Side-chain changes in a minibinder against an SRPBCC family protein

The target is an SRPBCC family protein from the Acinetobacter calcoaceticus/baumannii complex.

Target sequence: MVTIEHAFLIPAEIDKVFKYLANPGNDASWQLSCKHSELLDTTPRVGSKYELNLSFASRELAFKGEITHLVPNELYAFQVLEGPFYYKGTYRFKQHPEGTWIEWLFEAEPGGFFGVFPNALLKKMVLAQFKKDLANLQALAQKGGTYEAVSTQTQEIEEPSVEVKNHCRR

Starting minibinder: QLTVKEMLQIVIRFFRQNGFPFDIPPDYPDEELYFILEMAMAAAEQLAEETEDEDDAAKAKRLIRRLRRLLRQ

The predicted pose of the binder on its target:
Amino acid sequence: MVTIEHAFLIPAEIDKVFKYLANPGNDASWQLSCKHSELLDTTPRVGSKYELNLSFASRELAFKGEITHLVPNELYAFQVLEGPFYYKGTYRFKQHPEGTWIEWLFEAEPGGFFGVFPNALLKKMVLAQFKKDLANLQALAQKGGTYEAVSTQTQEIEEPSVEVKNHCRR
Amino acid sequence: QLTVKEMLQIVIRFFRQNGFPFDIPPDYPDEELYFILEMAMAAAEQLAEETEDEDDAAKAKRLIRRLRRLLRQ
């Protein structure tokens, strides 16, 4: 079991941050390693299934997961149901004078090829990638138009060869 | 010149010296070794970006440059 924690500020209103972040369908629009993300439901709810394609070096790995907790402006959690390894994640949201304070918890059972690497190295790799994804999320929040930019960008990524935002962590 | 297994040993030695010891299991599939090498190289690049010691960063960057040249044959 590998456990990673990170807390950070998003400079945007908690309602907007929660609505955007607590939807796995948006992951490909802010996570650089996520090449494809799709919510298999009309709206996010507990039990909603989702699909993600995550890029690891030269490989794209497919995951299917579910939302396990969804408490407005407080808690968003998810877990893998199918994929090369098991993981789960939790975002806790808190009001902050400058925006939204988030406490992120990520837990994984490294299997397959990830099991070759020591847990300490996997922690550094995962956290470093997550911090790069956070820079994208924070940049989107600074513009104040997070939802519209994401939707347009996701729809325009129909072309097959090169995807601009290919990072997806769940 | 060098095989994927030999390149992996170079990277494993680098990580051992930097406090991240690991080894490839003896029965690990040969067809997966190139991917493991790519992942290990990416991890080394990331370590170089995060280290505050300029000598360690330079060693990591030289290692990665050498491995990339070798992979191009």

All structures here are computed, and each outcome is a prediction drawn from a modelled interface, not a measurement.

1. The first mutant carries F22V. Phe22, in a binder loop, rests against the target's Val116, Phe117 and Pro118. The modelled interface deteriorates, and the starting design remains the incumbent, the best design so far. Val22 only grazes those residues, which suggests that being nonpolar is not enough here: the side chain also needs reach.

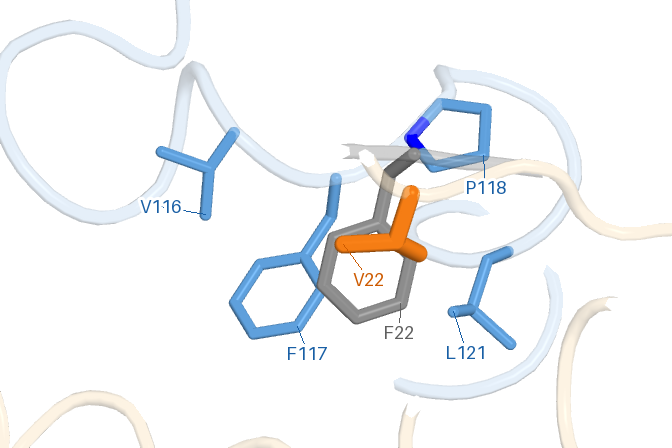
F22V beside target Val116, Phe117, Pro118 and Leu121, with the old side chain gray, the new one orange and the target's residues blue. Here and below, any dashes link polar atoms that lie close in one sampled model; a bond that most other predictions lack is treated as absent in the text.

2. F15R and E32D come together. Phe15 in binder helix 1 touches target Leu121, and Glu32 in binder helix 2 forms a salt bridge with target Arg59. This mutant scores far below the incumbent. It cannot be placed reliably on the target, so its contacts are unknown. Arginine may put a charge on a nonpolar surface, and the shorter aspartate may fall short of Arg59, but the effects cannot be separated.

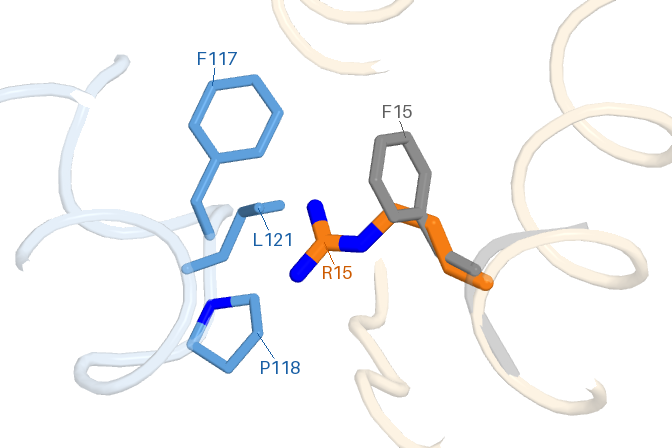
F15R laid onto the earlier design's pose, with target Phe117, Pro118 and Leu121.

3. F22L replaces the binder ring lying on target Val116, Phe117 and Pro118, while E32R reverses the charge paired with target Arg59. Together they are predicted to diminish binding. Leu22 keeps only Phe117, and Arg32 just brushes target Phe113. Other contacts rearrange, with binder Glu38 now bridging to Arg59 and binder Asp23 making a backbone hydrogen bond to Val116. These gains apparently do not repay the lost packing and the original charge pair.

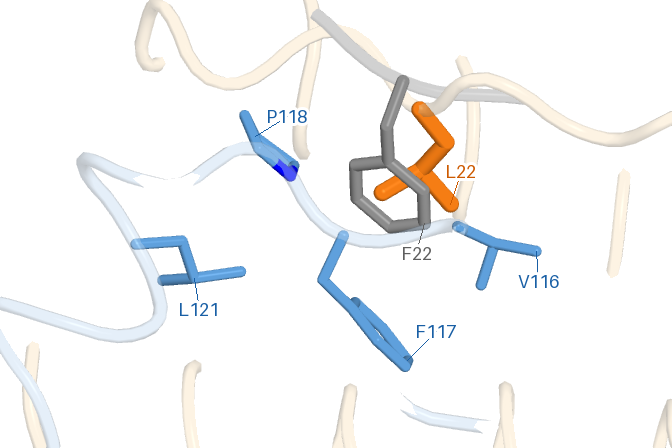
F22L with target Val116, Phe117, Pro118 and Leu121.

4. M39I alters the middle of binder helix 2, where Met39 meets target Phe56, Ala57, Phe114, Phe117 and Met125. The mutant scores about level with the incumbent and is not adopted. Ile39 touches only Phe56 and Phe117. A branched nonpolar side chain seems to serve about as well as flexible methionine, so fewer contacts need not mean a poorer interface.

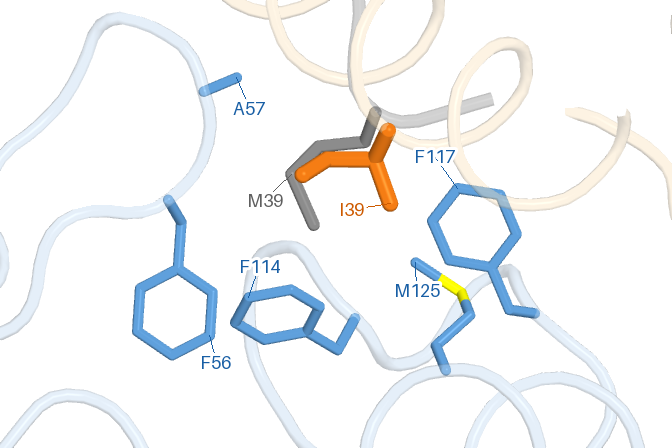
M39I among target Phe56, Ala57, Phe114, Phe117 and Met125.

5. F35Y and Q46L both fall in binder helix 2. Phe35 lies against target Phe56, Ala57, Arg59 and Phe113, and Gln46 against target Ala128. Predicted binding is essentially unchanged, and the incumbent stands. Tyr35 retains only Arg59, whereas Leu46 keeps Ala128 and adds target Met125. A loss at one site may offset a gain at the other, or both changes may matter little.

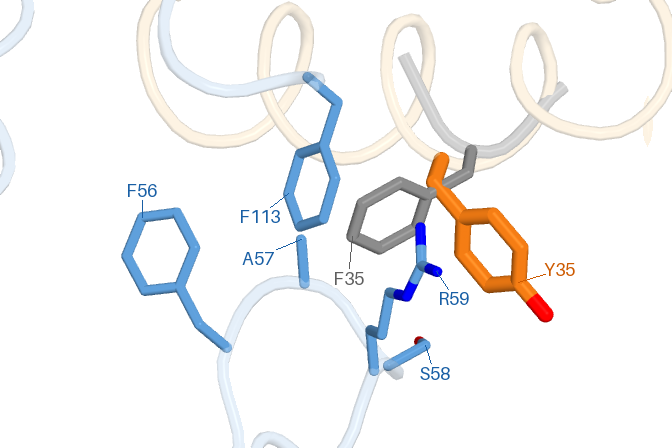
F35Y with target Phe56, Ala57, Ser58, Arg59 and Phe113.

6. A40Q and A43S replace two alanines of binder helix 2: Ala40 sits against target Phe117, and Ala43 against target Leu121 and Met125. The modelled interface deteriorates sharply, and no dependable binding position emerges. Small nonpolar side chains probably let the helix lie close to this hydrophobic surface. Glutamine adds bulk and polarity and serine adds a hydroxyl, so either could be responsible.

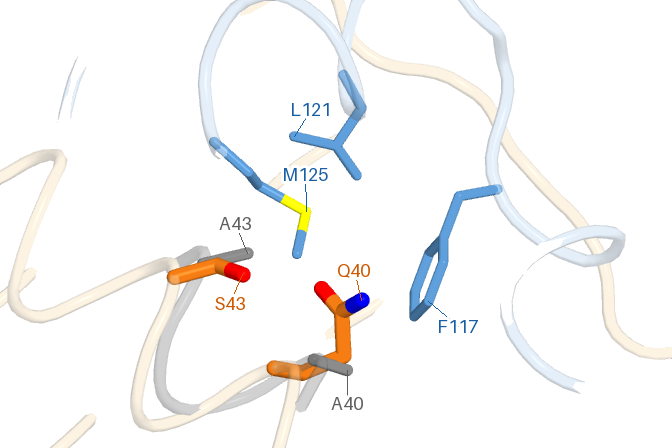
A43S and A40Q with target Phe117, Leu121 and Met125.

7. A42V enlarges another alanine of binder helix 2, one with no consistent target contact. The change is predicted to boost binding, and this mutant becomes the incumbent. Val42 itself only skims target Ala57. Elsewhere, binder Glu49 gains a salt bridge to target Lys132, while binder Phe35 and Leu47 lose target Ala57 and Lys124, respectively. The helix may settle a little differently, but the contacts give no clear explanation.

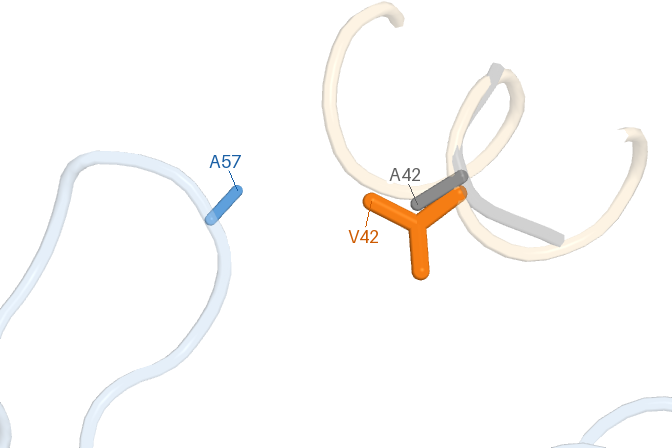
A42V beside target Ala57.

8. The next mutant combines F20Y and A40E. Phe20 in the binder loop touches target Ala120, Leu121 and Lys124, and binder Ala40 faces target Phe117. The result is a score far below the incumbent's. Both new residues keep those partners, but binder Phe22, Phe35 and Ile36 lose target Phe117, Phe56 and Phe113, respectively, while binder Pro25 gains target Val116. A larger, charged residue at position 40 plausibly disturbs the surrounding packing, consistent with mutant 6, though the tyrosine may contribute.

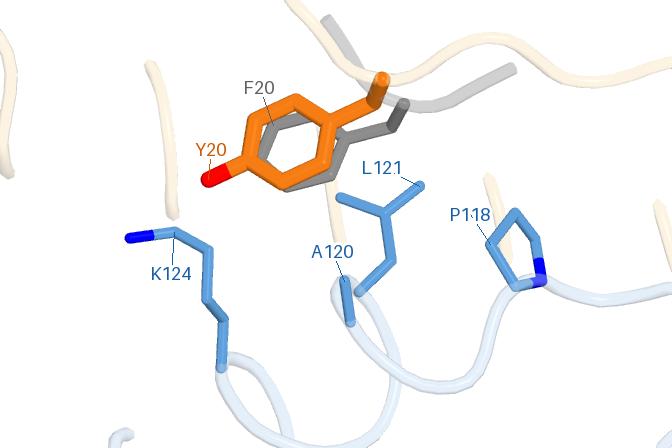
F20Y with target Pro118, Ala120, Leu121 and Lys124.

9. M39I returns, now with Q46V. In the incumbent, binder Met39 touches target Phe56, Phe114 and Phe117, and binder Gln46 touches target Ala128. The modelled interface improves, and both changes join A42V in the incumbent. Ile39 adds target Phe113 and Met125, and Val46 adds target Lys124. Binder Val42 now meets target Phe56 and Met125, and binder Glu32 reaches Phe113. Positions 39, 42 and 46 lie on successive helical turns and may form a continuous nonpolar ridge. Since M39I alone is neutral in the starting design, the gain could come from Val46 or from the combination.

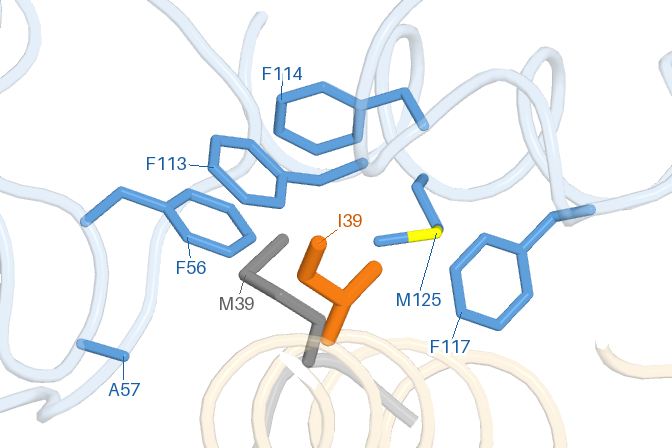
M39I among target Phe56, Ala57, Phe113, Phe114, Phe117 and Met125.

10. E38K reverses a charge in binder helix 2, where Glu38 touches target Ala57 and hydrogen-bonds to target Ser58. The modelled interface holds about steady, and the incumbent keeps its glutamate. Lys38 stays against Ala57 without the hydrogen bond, and binder Phe35 trades target Phe56 for Ala57. That bond seems to contribute little, perhaps because water can satisfy the serine instead.

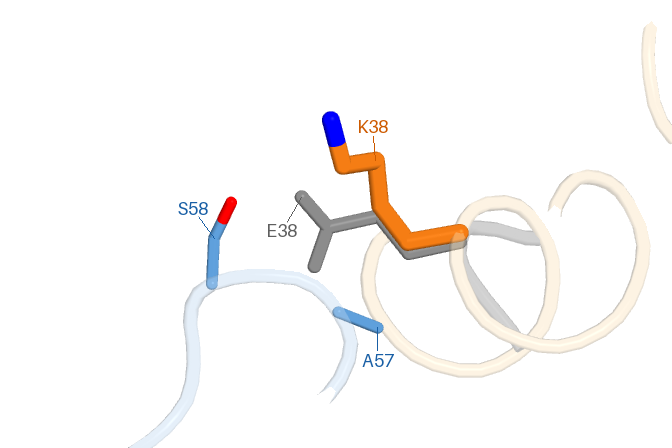
E38K with target Ala57 and Ser58.

11. D30P in binder helix 2 and K59N in helix 3 replace residues that make no lasting contact with the target. This mutant scores above the incumbent and succeeds it, carrying both changes forward. Neither new residue engages the target. However, binder Ile24 now touches target Val116, binder Glu38 adds a hydrogen bond to the backbone of target Ser58, and binder Val46 reaches target Met125. Proline near the start of a helix can restrict the backbone and might position the preceding loop, but any effect appears indirect and cannot be assigned to either change.

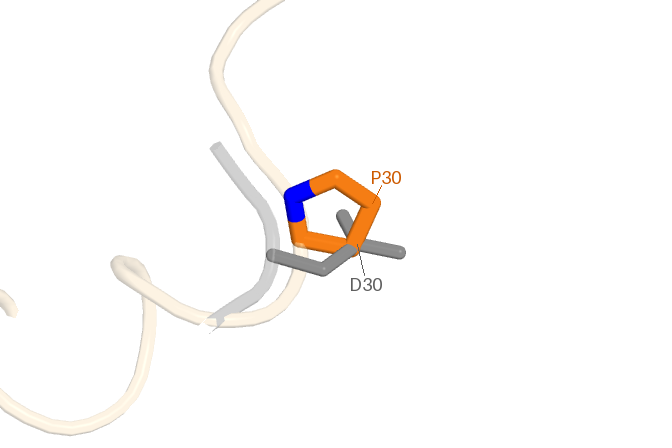
D30P, with no target residue close enough to be drawn.

12. I36W places tryptophan in binder helix 2, where Ile36 nestles against target Phe113, Val116 and Phe117. It is predicted to diminish binding greatly. Trp36 keeps only Val116, binder Glu32 and Ile39 lose Phe113, and binder Val42 loses target Phe56. The indole is probably too bulky for this site and displaces its neighbours along the helix.

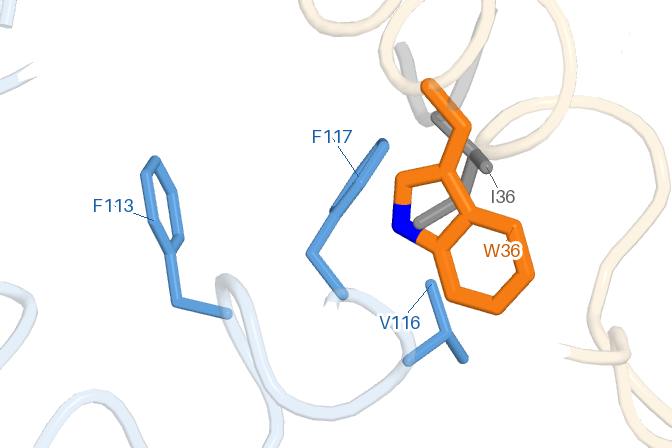
I36W with target Phe113, Val116 and Phe117.

13. E50S changes the far end of binder helix 2, where Glu50 forms a salt bridge with target Lys124. Mutant and incumbent score about the same, so the incumbent is retained. Ser50 scarcely reaches the lysine. The bridge is apparently dispensable, as charge pairs exposed to water often are.

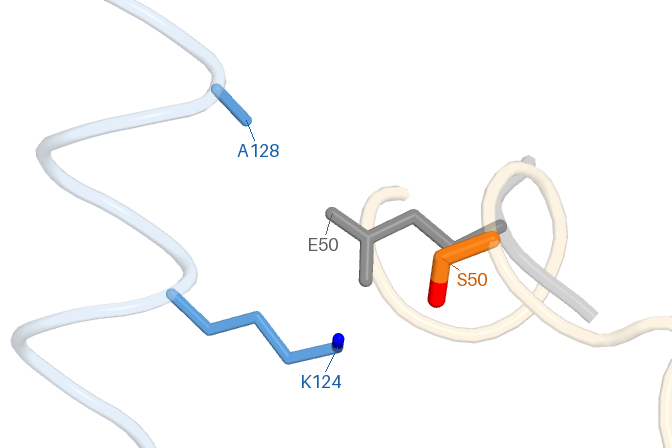
E50S with target Lys124 and Ala128.

14. I39T is paired with A43L in binder helix 2. Ile39 contacts target Phe56, Phe113, Phe114 and Phe117, and Ala43 contacts target Leu121 and Met125. The modelled interface deteriorates. Leu43 adds Phe117, but Thr39 and binder Glu32 lose Phe113, and binder Glu38 loses its bond to the backbone of target Ser58. Threonine's hydroxyl may suit the aromatic cluster poorly, or leucine may crowd a space that fits alanine.

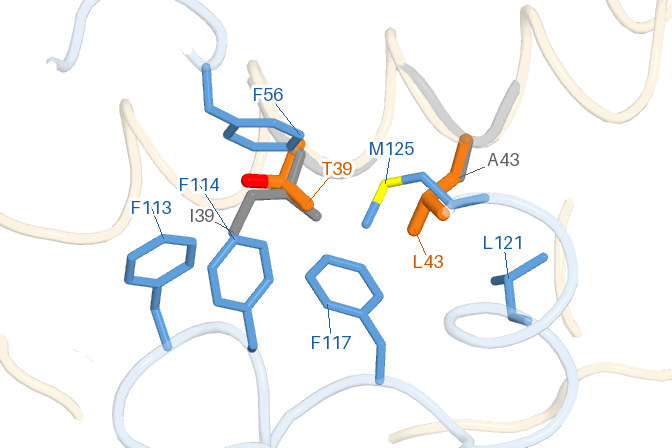
I39T and A43L with target Phe56, Phe113, Phe114, Phe117, Leu121 and Met125.

15. I39Y and L47D alter the same helix, where Ile39 faces the target's phenylalanine cluster and Leu47 now rests on target Leu121. The pair scores far below the incumbent. With no trustworthy model of this complex, new contacts cannot be read. Tyrosine may overfill the cluster, and aspartate would bring a charge against a nonpolar leucine; either or both could matter.

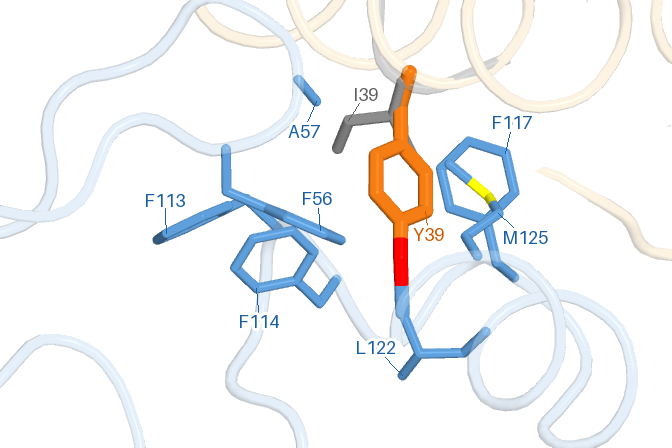
I39Y with target Phe56, Ala57, Phe113, Phe114, Phe117, Leu122 and Met125.

16. I36N and L47M replace binder Ile36, which touches target Phe113, Val116 and Phe117, and binder Leu47, which touches target Leu121. These changes are predicted to diminish binding, leaving the incumbent in place. Asn36 retains only Phe117, and Met47 finds no consistent partner. Binder Val46 also loses target Met125, and binder Glu38 its bond to the backbone of target Ser58. Taken with mutant 12, this suggests that position 36 prefers a medium-sized nonpolar residue, although Met47 may share the cost.

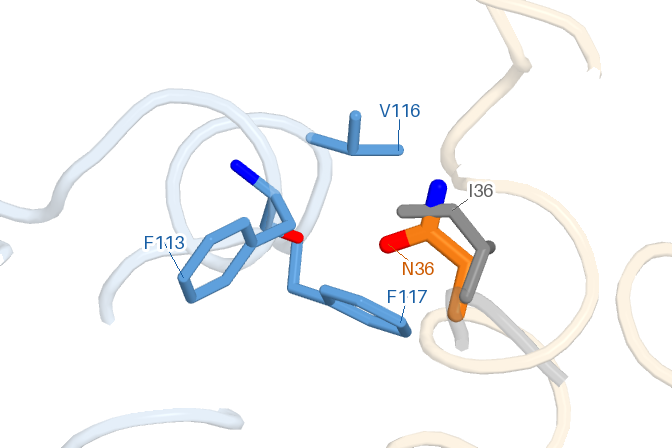
I36N with target Phe113, Val116 and Phe117.

The best design overall is mutant 11, which carries D30P, M39I, A42V, Q46V and K59N. It scores far above the starting design, and its interface is modelled with confidence.

Final sequence: QLTVKEMLQIVIRFFRQNGFPFDIPPDYPPEELYFILEIAMVAAEVLAEETEDEDDAANAKRLIRRLRRLLRQ

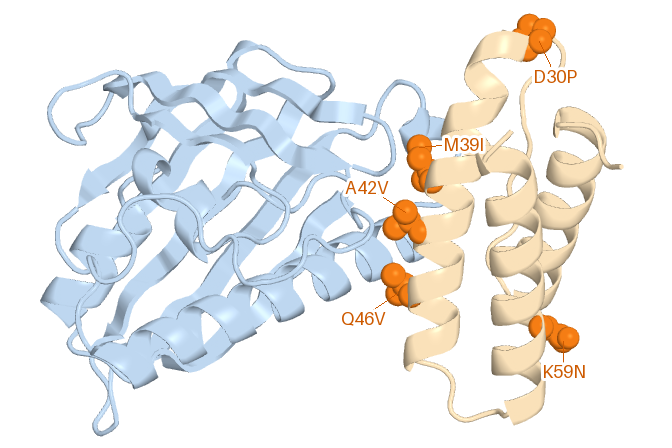
The whole final complex, with the target pale blue, the binder pale orange and the side chains that differ from the start as orange spheres.

The predictions favor a binder that closely covers the target's hydrophobic surface of Phe56, Phe113, Phe114, Val116, Phe117, Leu121 and Met125. Binder helix 2 carries most of this interface, with an aromatic ring at 35, medium-sized aliphatic residues at 36, 39 and 47, valines at 42 and 46, and small alanines at 40 and 43. Binder Phe15, Phe20, Phe22 and Ile24 extend the nonpolar cover, and position 22 appears to need the reach of its ring. Pro30 and Asn59 are favored as a pair, without touching the target.

Among the binder's polar residues, Glu38 and Glu50 tolerate the replacements tried. Glu32, opposite target Arg59, is prudent to keep, although it is never changed alone. The predictions most directly disfavor shrinking position 22 to valine and enlarging position 36 to tryptophan. Paired changes also argue, less decisively, against larger or polar side chains at 40 and 43, polar groups at 36 and 39, and charges at 15 and 47.